Interviewer: How does a small helical binder cover exposed hydrophobic side chains while accommodating the charges and backbone groups beside them? That is the problem at this site on the molybdenum ABC transporter ATP-binding protein from Hyphomicrobiales.

The target sequence, possibly a single domain, is: MGFIPFMQDDAADRVLETVARRLIAKGYRVEGLVQHAENVEGQCCGAVDLEDIVTGKRWQIMQALGAHARGCRLDFNALSDVAVFAEVRIRTQPDLLILNRFGKGEERGGGLRSVFEAAFVADVPILTSVKQPYLDGWQAFSGGLSEPLPADAEAVLTWSCKAIGEARRVRDVA

The starting minibinder is: MREELKRAAEELADYFAKEKLSDEEIRAVIEEEVKEQRESGGDLEELFDVHKAAFTRAAREGKIPPEDAMPLVFILYKVVRE

A model of the two together, with the target as the first chain:
């Protein structure tokens, strides 16, 4: 698995989108999710959407609690729908799965964690991003099976092609 | 030779699926498999690839829970790398 560690910027999101487009242009089958976040007047969270790279389907997964919200709430029904959708796409044996983030929900055993596990079981290479506070949870989940990548489209593209080749060899022995 | 390695890996996956082994017990079994591969002059990258495929296949076939595949492959990775 490959991951882009990040602090606060959106460079990782831009790199993931760029690499997806370039791999598709090269004829690779890329599935996965990108994240869109909007600022909401300086609340602790804003609206967050996930978008399917191939179809453009969107789900709102984060919402503010009421008009006077004191916090944010994950929409667990939307996340469940995203997970089911992604697992169906994984069964088509894509060359690469891009997952927007491994974060707090995944660290706690929820969110899209099952999608990471399903892709691993299917021998589909995974590319994701991990915010600094969740790096320890990511390390506990992925162990030595993951490689940190810079927020650089050329480096991530090179890794992606290598990972696709390695995954194809594993499928050939199975 | 590859077919023998593949059969041994599938038998090992079945053993781990049947038995409720601790991580230490799993590591010890894999260490013996790696030792045998080294002593026969076998390729450790091939051993890793074949066993990884057997473990992920066991998960796809429902023999082990999907969440257990990564921990097994991580133990395998650590032993092969050492």
């Amino acid at each position: 698995m490959g991951f882009i560690p990040f602090m606060q910027d959106d460079a990782a999101d831009r790199v993931l989108e760029t690499v997806a487009r370039r791999l598709i242009a090269k004829g690779y089958r890329v599935e996965g999710l990108v994240q869109h976040a909007e600022n909401v007047e300086g609340q602790c969270c804003g609206a967050v959407d996930l978008e399917d790279i191939v179809t453009g389907k969107r789900w709102q997964i984060m919402q503010a609690l009421g008009a006077h919200a004191r916090g944010c709430r994950l929409d667990f029904n939307a996340l469940s729908d995203v997970a089911v959708f992604a697992e169906v796409r994984i069964r088509t044996q894509p060359d690469l799965l891009i997952l927007n983030r491994f974060g707090k929900g995944e660290e706690r055993g929820g969110g899209l964690r099952s999608v990471f596990e399903a892709a691993f079981v299917a021998d589909v290479p995974i590319l994701t991003s991990v915010k600094q506070p969740y790096l320890d949870g990511w390390q506990a989940f992925s162990g030595g099976l993951s490689e940190p990548l810079p927020a650089d489209a050329e480096a991530v593209l090179t890794w992606s092609c290598k990972a696709i080749g390695e995954a194809r060899r594993v499928r050939d022995v199975a | 030779m590859r077919e023998e390695l593949k059969r041994a890996a599938e038998e090992l996956a079945d053993y781990f699926a049947k038995e409720k082994l601790s991580d230490e017990e799993i590591r010890a079994v894999i260490e013996e498999e790696v030792k045998e591969q080294r002593e026969s002059g076998g390729d450790l990258e091939e051993l890793f690839d074949v066993h990884k495929a057997a473990f992920t296949r066991a998960a796809r076939e429902g023999k082990i829970p999907p969440e257990d595949a990564m921990p097994l492959v991580f133990i395998l990775y650590k032993v092969v790398r050492e």

Designer: Binder helices 3 and 4 cover the target's F120, V121 and L145, beside its acidic E117 and D123. Residues numbered above 100 are the target's, and the others we discuss are the binder's. Every structure and binding outcome here is computed, not measured.

Interviewer: What does D49W/T56I do, on helix 3?

Designer: It is predicted to destabilize the complex severely. Originally, D49 grazes V170 and V173, while T56 rests against F120 and V121 and hydrogen-bonds to D123. The mutant cannot be placed reliably. Isoleucine lacks threonine's hydroxyl, which may matter, but so may tryptophan's bulk.

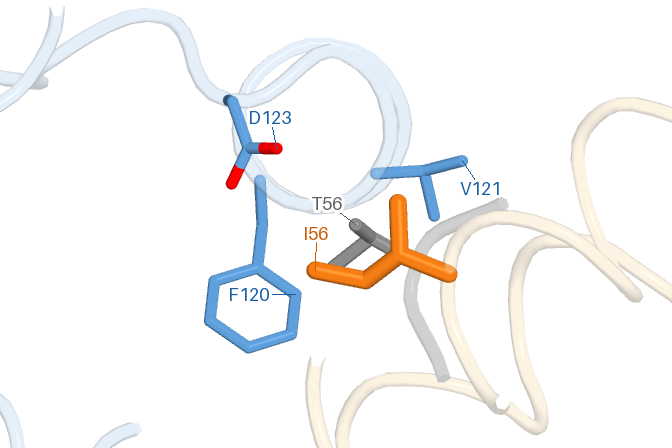
T56I is shown near F120, V121 and D123, with the old side chain gray, the new one orange and target residues blue. The close-ups each come from a single predicted structure, whose polar contacts are dashed; some don't hold up in repeat predictions, and the text doesn't count them.

Interviewer: And E45Q/P71R, on helices 3 and 4?

Designer: This mutant outperforms the start in silico and becomes the working design. Neither original residue touches the target steadily. Q45 now brushes R169, while R71 has no steady partner. Elsewhere, D49 settles against V170 and P66 against E117 and V121, as K52 and A69 leave F120. That suggests a shifted fit, attributable to neither mutation alone.

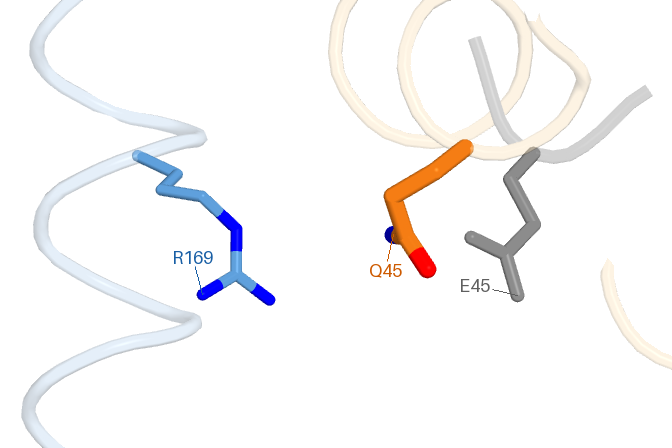
E45Q is shown with target R169.

Interviewer: How does K6L/A59R fare?

Designer: It is a far poorer predicted binder, with no dependable placement. In the working design, K6 on helix 1 hydrogen-bonds to the backbone of V173, which a leucine side chain cannot do. A59 on helix 3 lies against V121, where arginine may not fit.

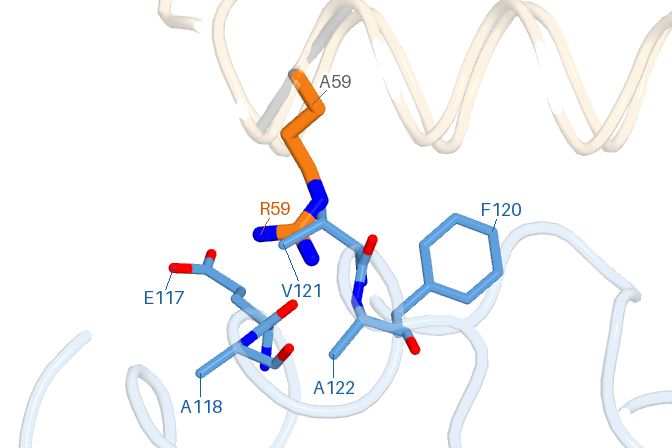
A59R is overlaid on the earlier pose near target E117, F120 and V121.

Interviewer: What about A59L/M70G?

Designer: It underperforms badly in silico, and its binding mode is uncertain. Leucine may also crowd A59's spot against V121. Glycine removes the side chain that reaches F120, F141 and S142, and could loosen helix 4.

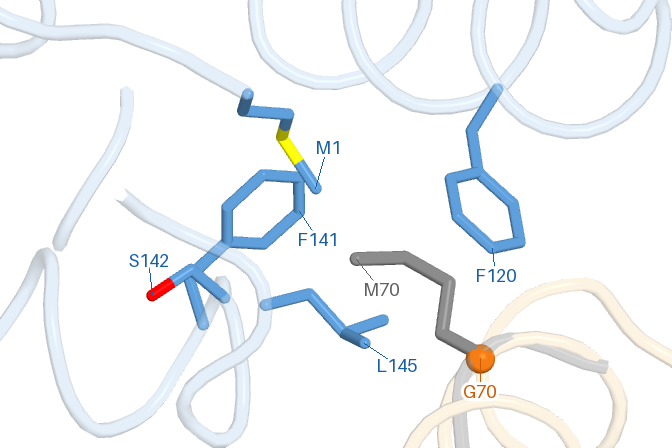
M70G is overlaid on the earlier pose near target F120, F141 and S142.

Interviewer: What comes of V50I/T56I?

Designer: The pair is predicted to destabilize the complex greatly, leaving no convincing arrangement. It enlarges V50, which touches V173, and removes T56's hydroxyl beside D123. Both mutants containing T56I fare badly, which casts suspicion on it without isolating it.

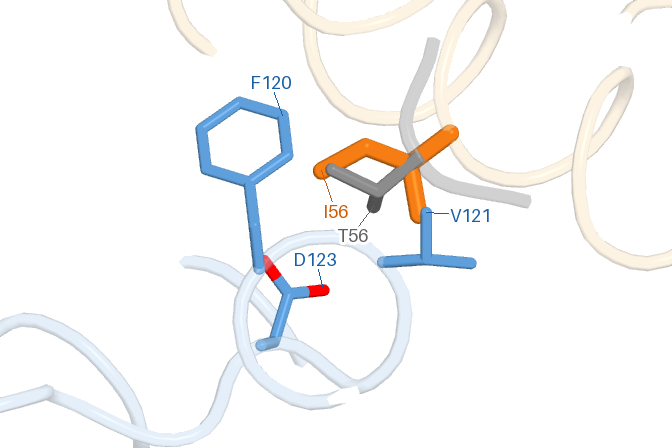
T56I is shown with target F120, V121 and D123.

Interviewer: And R2A/A53R, on helices 1 and 3?

Designer: That gives a much poorer predicted binder. Position 2 loses its light touch on V173. Where A53 nestles against A174, arginine only skims V170, R171 and A174. The K6 and T56 hydrogen bonds vanish, as does V50's contact with V173, so the larger residue may push the surfaces apart.

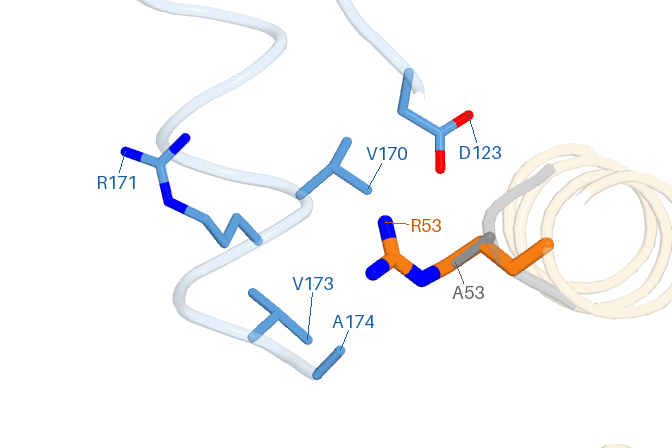
A53R is shown with target V170, R171, V173 and A174.

Interviewer: What happens with F74W/Y77K, on helix 4?

Designer: It is predicted to stabilize the complex substantially, and both mutations join the working design. F74 lies along G143, G144 and L145, and tryptophan keeps the G144 and L145 contacts. Y77 only grazes L145, whereas lysine hydrogen-bonds to the backbone of G144. M70 also trades S142 for L145. Glycines leave backbone accessible, plausibly suiting a broad ring beside a flexible hydrogen-bond donor, though their contributions cannot be separated.

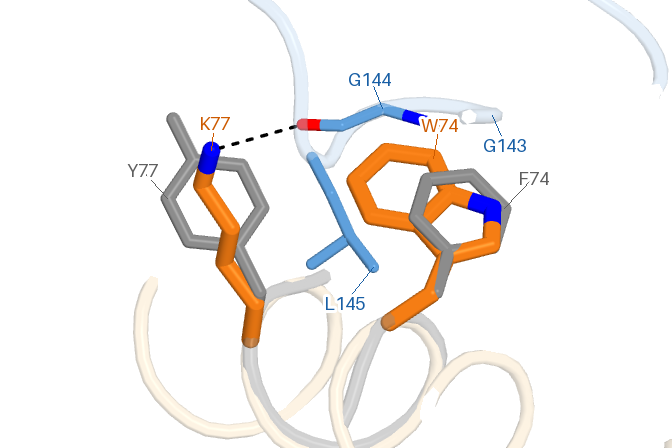
F74W/Y77K is shown with target G143, G144 and L145.

Interviewer: How does K52D/P66A compare?

Designer: It heavily underperforms the new working design in silico. Position 52 on helix 3 still touches V170, but now brings a negative charge near D123, probably causing repulsion. On helix 4, alanine keeps proline's contact with E117 but loses V121.

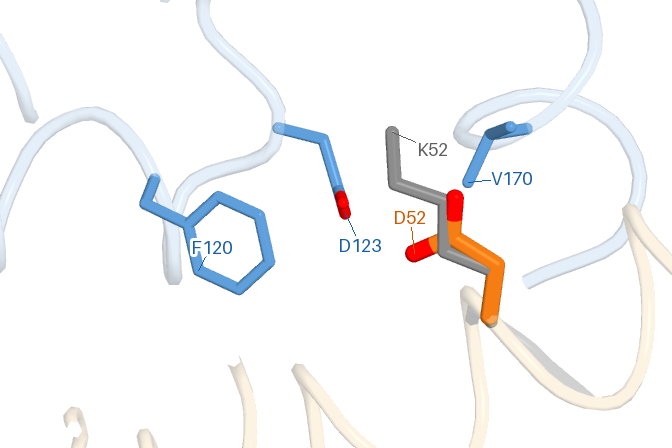
K52D is shown with target F120, D123 and V170.

Interviewer: What about K6F/A69I?

Designer: It is a poorer predicted binder. K6 now only skims V173 and A174, as A69 does F120 and V121. Phenylalanine sits more firmly on V173, and isoleucine on F120. However, T56 loses F120, and A53 moves from A174 to V170 and V173. The added bulk may come at the expense of neighboring contacts.

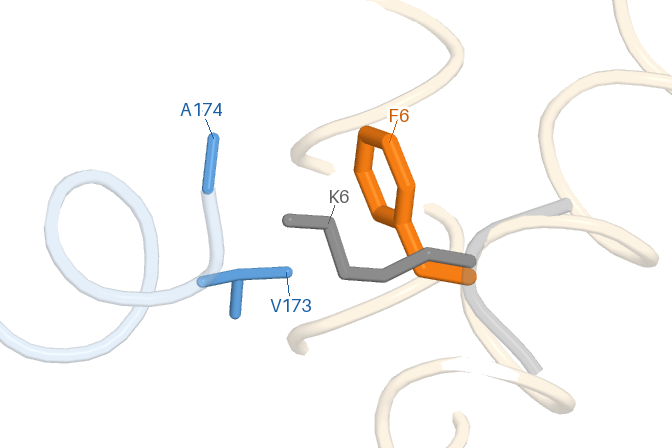
K6F is shown with target V173 and A174.

Interviewer: And K6S/K52L?

Designer: This one underperforms in silico. Serine gives up K6's faint contacts with V173 and A174, while leucine meets V170 as K52 does. The contacts explain little, although losing positive charge near D123 could contribute.

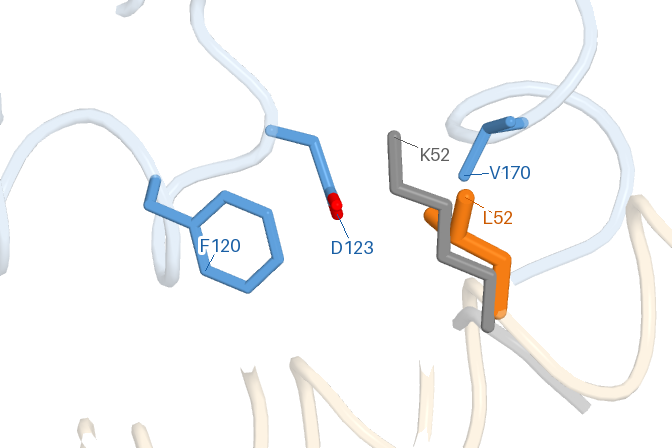
K52L is shown with target F120, D123 and V170.

Interviewer: What does T56K/W74N do?

Designer: It is predicted to destabilize the complex sharply. Lysine forms a salt bridge with D123 and a hydrogen bond to F120's backbone, but loses threonine's contact with V121. Asparagine keeps L145 and hydrogen-bonds to G144's backbone, where tryptophan lays its ring. Meanwhile, D49 loses R169 and V170, and V50 loses V173. The new polar bonds apparently cannot repay those losses.

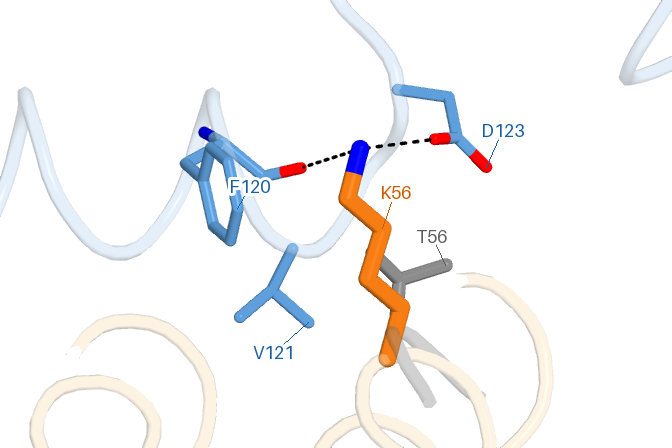
T56K is shown with target F120, V121 and D123.

Interviewer: How about A53N/P66E?

Designer: The mutant is a far poorer predicted binder, with no trustworthy placement. Asparagine may be too large for A53's place against A174. P66 touches E117 and V121, so glutamate there could face a like charge.

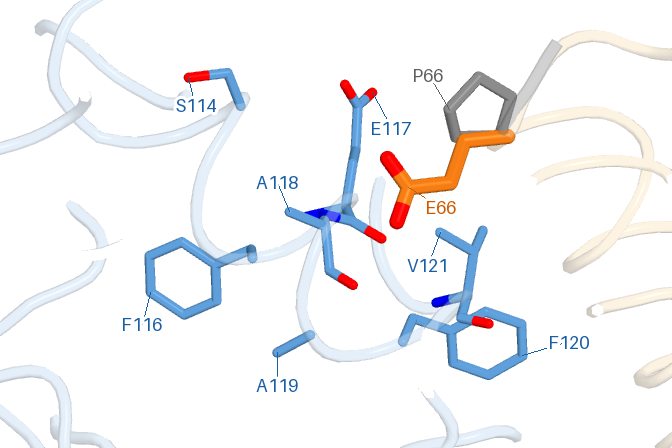
P66E is overlaid on the earlier pose near target E117, F120 and V121.

Interviewer: And D49S/R60E, both on helix 3?

Designer: In silico, it underperforms by a wide margin. Serine retains V170 but loses D49's salt bridge with R169. Glutamate still touches V121, but loses R60's hydrogen bond to that backbone and its salt bridge with D123. Since the packing survives, lost charge pairing is a likely cause.

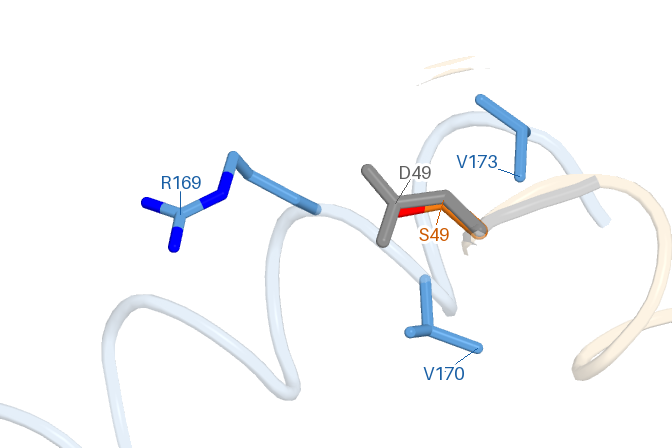
D49S is shown with target R169, V170 and V173.

Interviewer: What comes of P66T/A69R?

Designer: It is predicted to destabilize the complex strongly, and its position on the target is unresolved. Threonine replaces the rigid ring against E117 and V121. Arginine brings bulk and charge where alanine just reaches F120 and V121, probably an awkward fit.

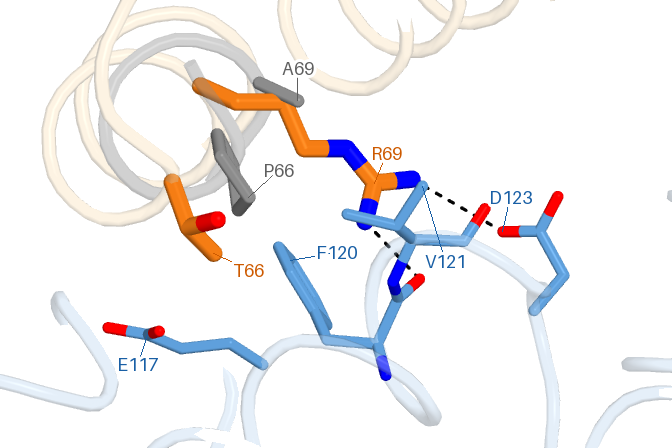
P66T/A69R is shown with target E117, F120, V121 and D123.

Interviewer: How does M70V/V73M fare?

Designer: It is a much poorer predicted binder and docks unconvincingly. M70 reaches F120, F141 and L145, while V73, a helical turn away, meets F120 and L145. Swapping them preserves composition, so shape and reach seem to matter beyond hydrophobicity.

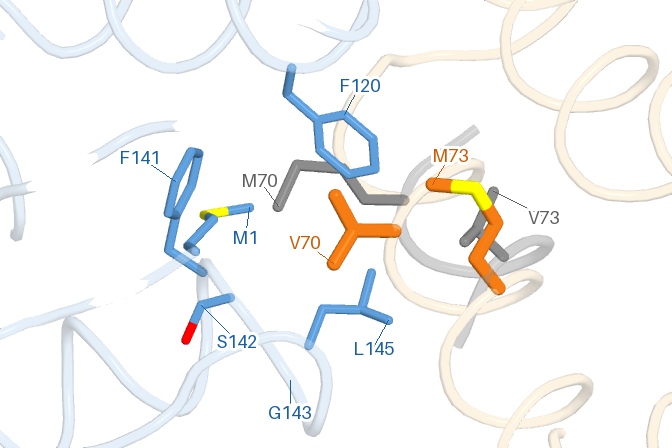
M70V/V73M is shown with target F120, F141 and L145.

Interviewer: Which design is best overall?

Designer: The one carrying E45Q/P71R/F74W/Y77K, a far better predicted binder than the start, with a confidently modelled interface.

Its sequence is: MREELKRAAEELADYFAKEKLSDEEIRAVIEEEVKEQRESGGDLQELFDVHKAAFTRAAREGKIPPEDAMRLVWILKKVVRE

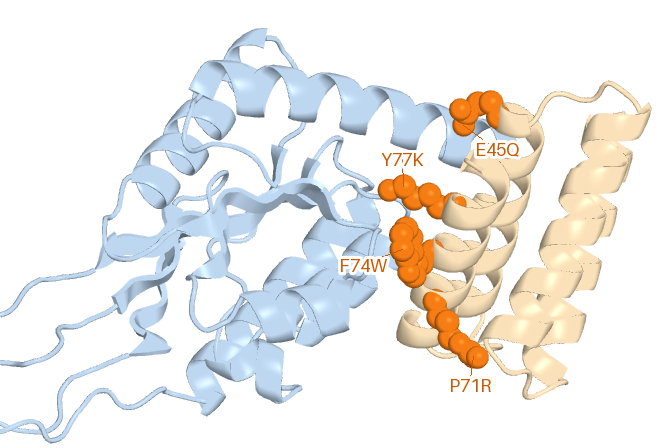
The final complex shows the target in pale blue and the binder in pale orange, with side chains that differ from the start as orange spheres.

Interviewer: So what does this target want from a binder?

Designer: Mutations come in pairs here, so individual preferences are inferences. On helix 4, the predictions favor long M70 and compact V73 over the target's F120 and L145, proline at 66 against V121, and aromatic W74 with the donor K77 along G144.

On helix 3, they favor complementary charges, with D49 facing R169 and R60 facing D123, alongside neutral Q45 and positive K52. T56 suits its mixed surroundings, offering a hydroxyl to D123 and a small nonpolar surface to F120 and V121.

They disfavor enlarging the alanines at 53, 59 and 69, placing additional acids near E117 or D123, shortening M70, and trading close packing for extra polar bonds.